Mutations in a helical minibinder against a bacterial UBP-type domain

A tryptophan on a target strand, paired with another two positions along, marked the binding site of this bacterial UBP-type domain-containing protein. Charged side chains and polar loops surrounded the pair. All structures and changes in binding described here came from calculation, not experiment.

Target sequence: MKTCDHTDTIRDVVPSALGCEECLKVGSPWVHLRLCRSCGHVGCCDNSPLKHARAHFKETAHPIIEGYDPPEGWGWCYVDREEIALPNQIPQRGPIPRFV

Starting binder sequence: QNIIKKILKILYKVVIKTSKFSKKIKKKFLKLEKKILSGNYSEEEAKRLLRKFQFEIHEENDDFFYILKEKASKKDVKLILNALGV

A model of the two together, with the target as the first chain:
């Protein structure tokens, strides 16, 4: 994997919700979940109707997400457009409803 | 592995055989397909390359999931989404 200049932003965050927090509020389905490794935002992936994880990146510039539902634990940097190695995986906080 | 070849076959049908994607995206896929099929990549390395490709598609085409759903079976869509985590 390519080295990323944004790995110093990675924190041991607390996931914000059991699913995509925005989708839960409006009743939208999601496909996969992403965890923001700067602040703990849980949002839906680019293959989801509303793409909340990418919207969160656009709003905050927080660069790094973790794949947060199975298959999980991989990291992606939106700024460098590269998969990165995460120092640790954040455990799921409870059962995540599976959509797909 | 068998799963990687299945994913490549599905993506070939969706990305190459339709008119929904740019020439740039089609070229990227064909280069990736050749690299994976001719290389000594583990299944996990091939998945990483395919995940990166999918992230790159979404930079250029917001409708990738809807196109995938339109052009591939529900079983094939589930296979890709679950295998890659995308």

The 86-residue binder laid helix 3 across the target's Trp74 and Trp76, while helices 4 and 5 approached the loops bearing the target's His32 and Asn47. Each round mutated the binder and compared it with the reference, the best design up to that point, initially the starting sequence.

Round 1. Methionine in place of Arg51, in helix 3, was predicted to weaken binding. The arginine had packed against the target's Trp74 and formed a salt bridge with its Glu83. The variant could not be placed with confidence, but methionine lacks the charge for that bridge, a plausible cause of the loss.

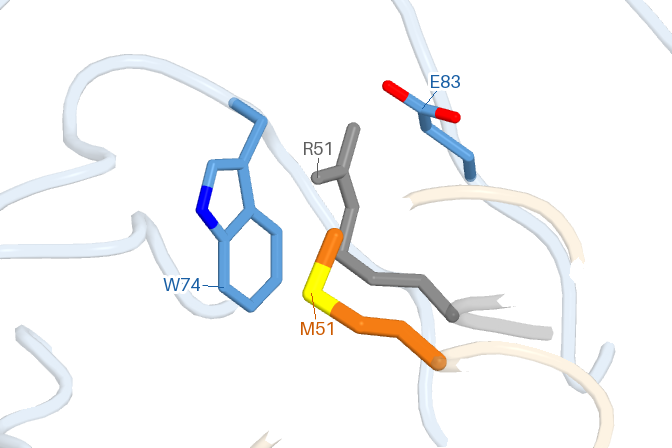
Methionine in place of Arg51 near target Trp74 and Glu83, with the old side chain gray, the new one orange and target residues blue. Throughout, dashed lines are the polar contacts of just the one model drawn; a bond that most other predictions lack is treated as absent in the text.

Round 2. Tyrosine in place of Phe65, with asparagine in place of Gly85, underperformed in silico. Phe65, in helix 4, had rested on target Val31 and Asn47, and the backbone of the loop residue Gly85 had hydrogen-bonded to target Arg34. No reliable binding geometry emerged. A side chain at 85 may have crowded this close approach, though neither mutation was tested alone.

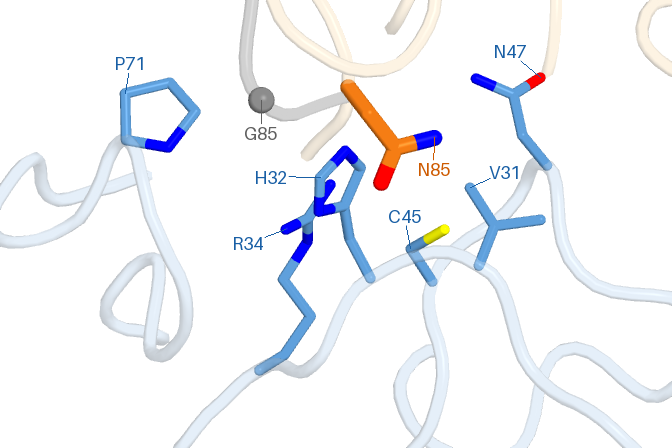
Asparagine in place of Gly85, overlaid on the reference pose near target His32, Arg34 and Asn47.

Round 3. The calculation disfavored isoleucine in place of Leu81 combined with methionine in place of Gly85. Leu81, in helix 5, had packed against target Val31, Asn47 and Val100, its backbone hydrogen-bonding to target His32. The new placement was uncertain. Either isoleucine's branching near the backbone or the added bulk at 85 could have disturbed this end of the interface.

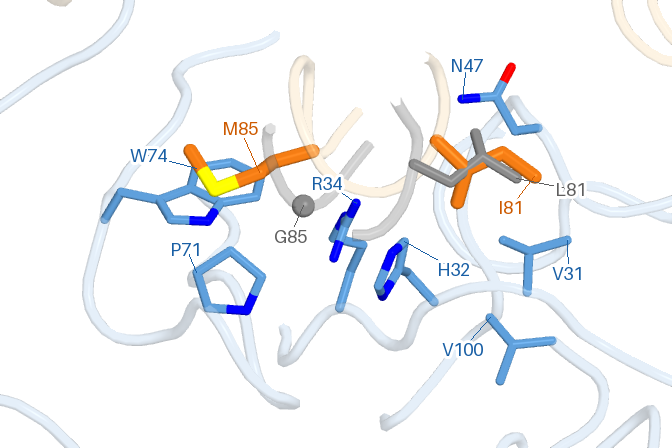
Isoleucine in place of Leu81 and methionine in place of Gly85, near target Val31, His32, Arg34 and Asn47.

Round 4. Methionine in place of Phe64, in helix 4, left predicted binding essentially unchanged. Both side chains only grazed target Asn47, suggesting that the ring contributed little to the interface. The reference was kept.

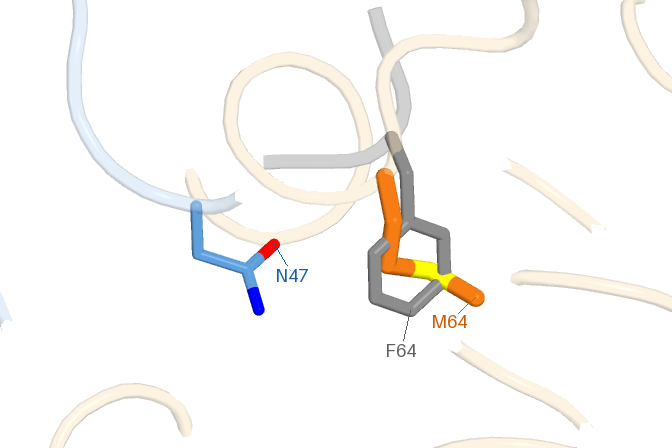
Methionine in place of Phe64 beside target Asn47.

Round 5. Phenylalanine in place of Arg51, together with glutamate in place of Lys52, was predicted to diminish binding. These helix 3 residues had lain on the target's Trp74 and Trp76 and paired with its Glu83 and Glu82, respectively. The model gave no dependable complex. Removing one positive charge and reversing the other probably suited the acidic strand poorly.

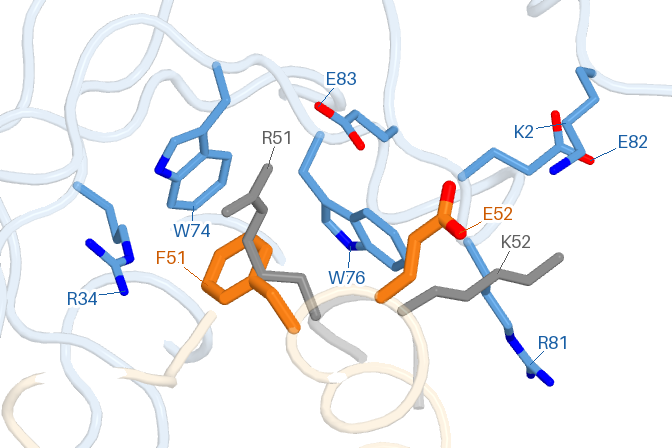
Phenylalanine in place of Arg51 and glutamate in place of Lys52, near target Trp74, Trp76, Glu82 and Glu83.

Round 6. Leucine in place of Arg48 and lysine in place of Glu59, both in helix 3, together underperformed in silico. Arg48 had packed against target Glu83, and Glu59 had formed salt bridges with target Arg54 and Arg81. The variant's position was unresolved. Lysine would be expected to repel those arginines, but its effect could not be separated from the leucine's.

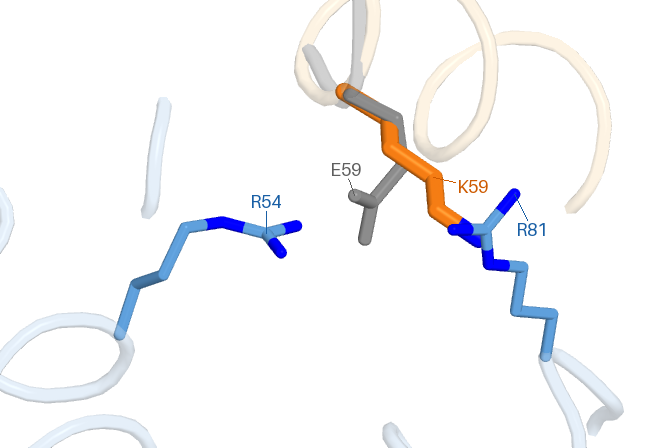
Lysine in place of Glu59, overlaid on the reference pose near target Arg54 and Arg81.

Round 7. Tryptophan in place of Phe65 made no appreciable difference to predicted binding. The larger ring gave up target Val31, packed against target Asn47 and Pro49, and hydrogen-bonded to the Asn47 backbone. Meanwhile, binder Glu59 stopped packing against target Arg81. Gains and losses apparently balanced, and the mutation was not retained.

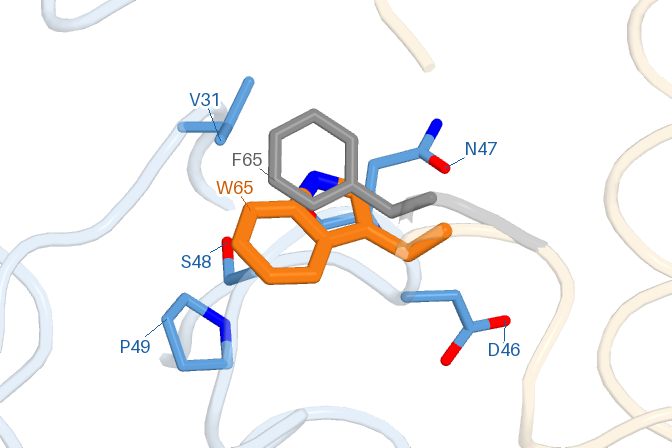
Tryptophan in place of Phe65 near target Val31, Asn47 and Pro49.

Round 8. Glutamine in place of His58, in helix 3, was disfavored by the calculation. The histidine had packed against target Asp46 and Asn47 and hydrogen-bonded to the latter. Glutamine can also form hydrogen bonds, yet it yielded no trustworthy pose, suggesting that the compact ring mattered as well as its polarity.

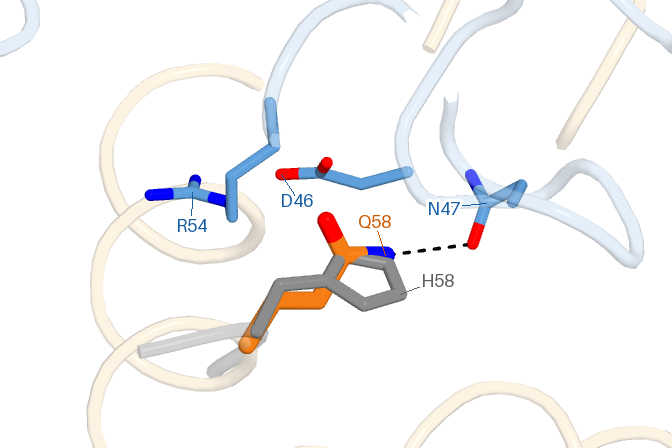
Glutamine in place of His58 near target Asp46, Asn47 and Arg54.

Round 9. With histidine in place of Asn82, in helix 5, the binder performed much like the reference in silico. Asparagine had brushed target His32, Pro71 and Val100, and histidine brushed only His32 and Pro71. The position appeared peripheral, and asparagine stayed.

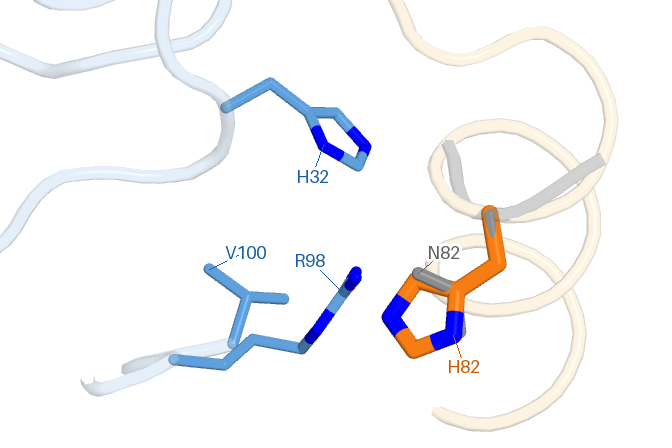
Histidine in place of Asn82 near target His32, Arg98 and Val100.

Round 10. Threonine in place of Lys52, paired with tryptophan in place of His58, was predicted to weaken binding. No convincing arrangement of the complex was found. Threonine is too short and uncharged to reproduce the lysine's salt bridge with target Glu82, and tryptophan may have been too bulky for the histidine's spot against target Asp46 and Asn47. Either could have been responsible.

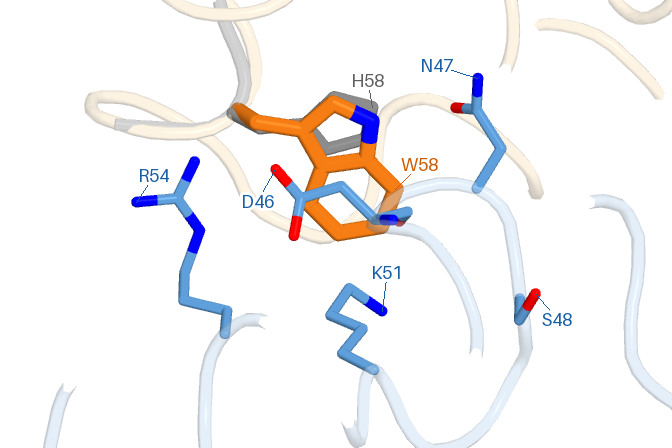
Tryptophan in place of His58, overlaid on the reference pose near target Asp46, Asn47 and Arg54.

Round 11. Tryptophan in place of Asn82 was neither favored nor disfavored by the calculation. It replaced the asparagine's glancing contacts with packing against target Arg98. Binder His58 gained a hydrogen bond to the backbone of target Asp46, while binder Lys78 lost its packing against target Val100. Extra contact at this edge brought no evident benefit, and the reference stood.

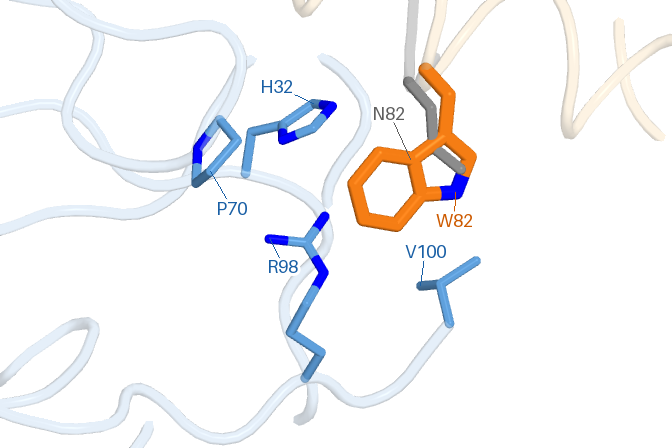
Tryptophan in place of Asn82 near target His32, Arg98 and Val100.

Round 12. Isoleucine in place of Tyr66, in helix 4, was predicted to diminish binding, and the variant could not be docked reliably. The tyrosine had only skimmed target Pro49, so its contacts did not explain the result. An effect on the binder's own fold was possible.

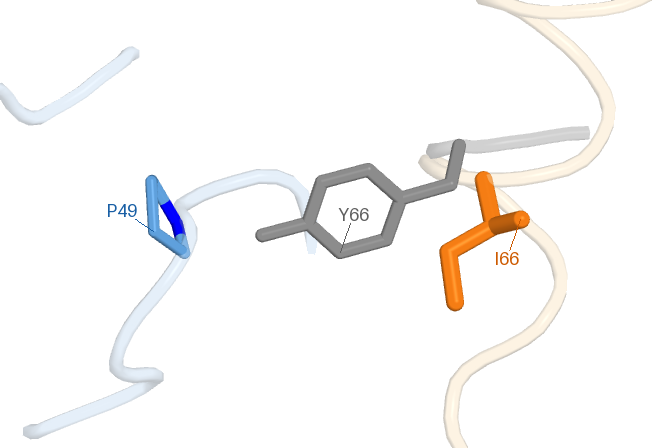
Isoleucine in place of Tyr66, overlaid on the reference pose beside target Pro49.

Round 13. Leucine in place of Phe55, with glutamine in place of Tyr66, underperformed in silico. Phe55, in helix 3, had packed against target Ile65, Trp74 and Trp76, a surface that leucine might cover less well. However, the variant's geometry was doubtful, and replacing Tyr66 alone had already proved unfavorable, so the leucine could not be singled out.

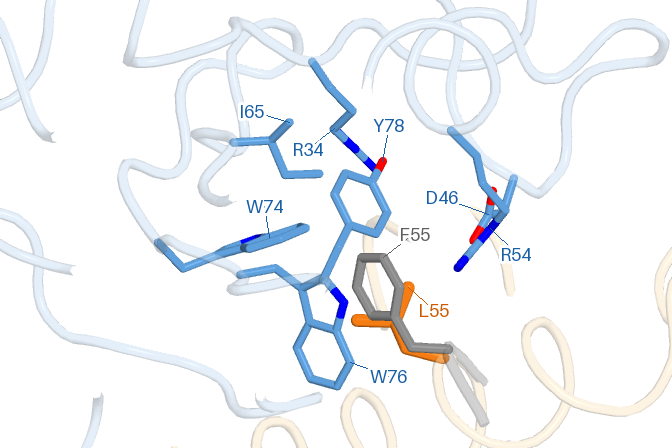
Leucine in place of Phe55 near target Ile65, Trp74 and Trp76.

Round 14. Tyrosine in place of Phe55 and leucine in place of Glu56, both in helix 3, were together predicted to strengthen binding. The tyrosine stayed on the target tryptophans but traded target Ile65 for Asp46. Glu56 had made no steady contact, and the leucine lightly touched target Arg81. Binder His58 gained a hydrogen bond to the target Asp46 backbone, and binder Lys78 left target Val100. Neither mutation could be credited alone, and both entered the new reference.

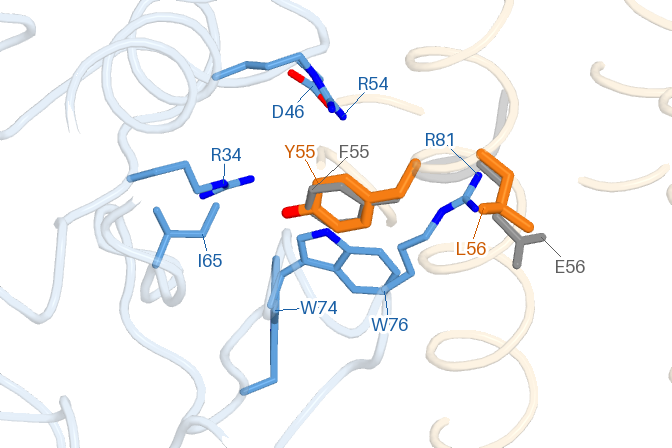
Tyrosine in place of Phe55 and leucine in place of Glu56, near target Asp46, Ile65, Trp74, Trp76 and Arg81.

Round 15. Tryptophan in place of Gln54, in helix 3, was predicted to boost binding greatly. Where glutamine had scarcely reached target Asn47, tryptophan both packed against it and hydrogen-bonded to it, a pairing well suited to a broad ring with an NH donor. Binder Tyr55 gained a hydrogen bond to target Arg34 and packing against target Ile65, and the binder's Gly85 backbone bonded to target Trp74. These gains apparently outweighed the losses, which included the salt bridge from binder Glu59 to target Arg54 and the packing of binder Leu81 against target Val31. This variant became the reference.

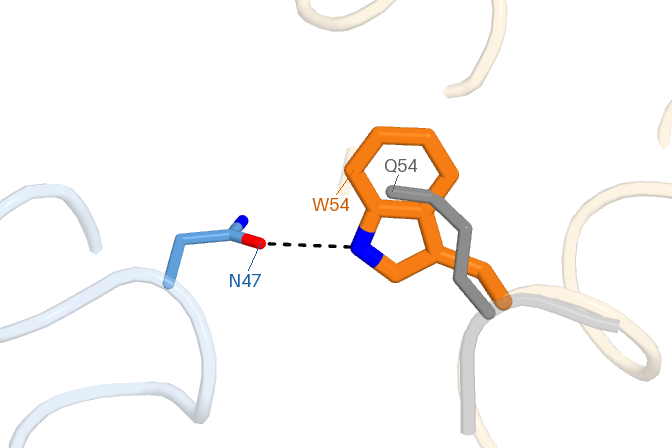
Tryptophan in place of Gln54 beside target Asn47.

Round 16. Phenylalanine in place of Leu56 had little effect on predicted binding. Leucine had by now packed against target Arg81, whereas phenylalanine held no lasting contact. Binder Glu59 regained its salt bridge with target Arg54, and binder Tyr55 lost its hydrogen bond to target Arg34. The Arg81 packing thus seemed dispensable, though leucine was kept.

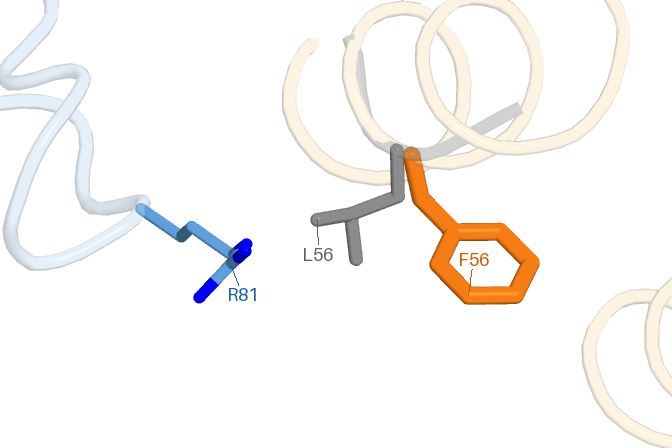
Phenylalanine in place of Leu56 beside target Arg81.

Round 17. Lysine in place of Arg51 was strongly disfavored by the calculation. It preserved the salt bridge with target Glu83 and the packing against target Trp74, and added packing against target Trp76 and Glu83. Binder Glu59 also recovered target Arg54. However, binder Arg48 came off target Glu83, and binder Tyr55 lost target Arg34 and Ile65. Charge alone was evidently insufficient: arginine's flat guanidinium group may have helped seat the helix, consistent with rounds 1 and 5.

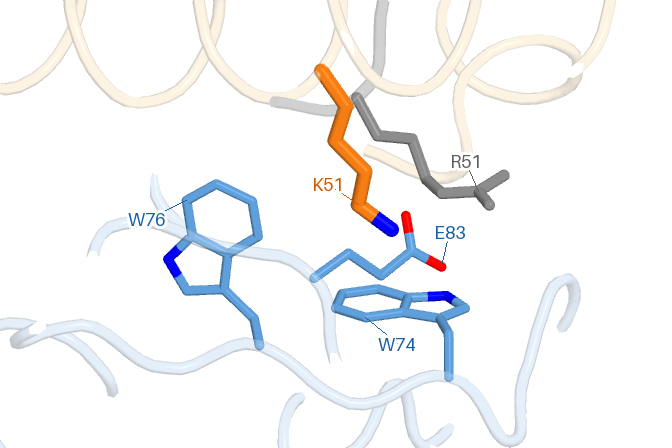
Lysine in place of Arg51 near target Trp74, Trp76 and Glu83.

Round 18. Phenylalanine in place of Tyr55 outperformed the reference in silico by a wide margin. The restored ring kept the packing against target Ile65, Trp74 and Trp76 and gave up the hydrogen bond to target Arg34, while binder Leu56 gained packing against target Trp76. The hydroxyl may have cost more to bury than its bond repaid. The result also hinted that leucine had driven the gain in round 14, although Trp54 had arrived since. The mutation was retained.

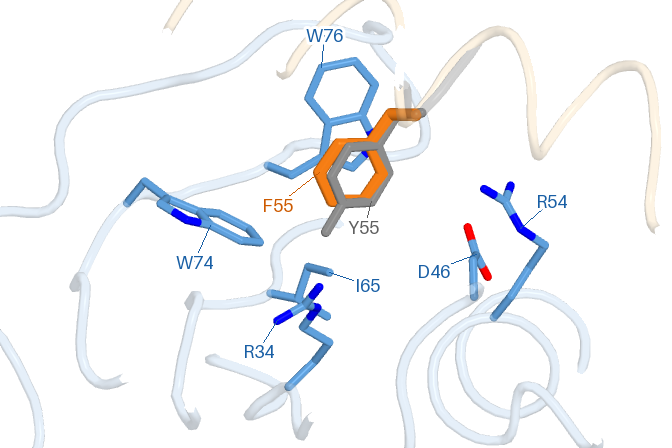
Phenylalanine in place of Tyr55 near target Arg34, Ile65, Trp74 and Trp76.

The round 18 variant was the best overall, with a confidently modelled interface and far stronger predicted binding than the start. It differed only by tryptophan in place of Gln54 and leucine in place of Glu56.

Final binder sequence: QNIIKKILKILYKVVIKTSKFSKKIKKKFLKLEKKILSGNYSEEEAKRLLRKFWFLIHEENDDFFYILKEKASKKDVKLILNALGV

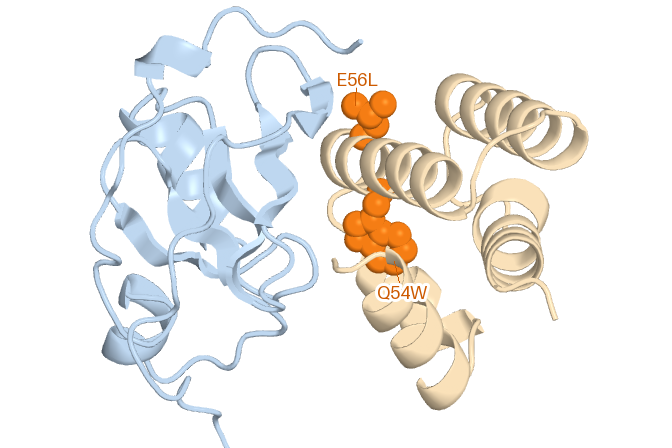
The final complex, with the target pale blue, the binder pale orange and the side chains that differ from the start as orange spheres.

The predictions favored an interface carried by binder helix 3. At its center, they preferred phenylalanine at 55 on target Ile65, Trp74 and Trp76, with a hydrophobic neighbor such as leucine at 56. Against the target's Asp46 and Asn47 loop, they favored rings that also hydrogen-bond: tryptophan at 54 and histidine at 58. Position 51 called specifically for arginine, spanning target Trp74 and Glu83. Lys52 facing target Glu82, Glu59 facing target Arg81, and Gly85 close to the target were also best kept, although these were changed only in paired mutations.

The calculations argued against reversing those charges, adding a hydroxyl at 55 alongside Trp54, or replacing Tyr66 despite its slight contact. The substitutions tried at binder positions 64 and 82, and tryptophan at 65, were tolerated but offered no predicted gain.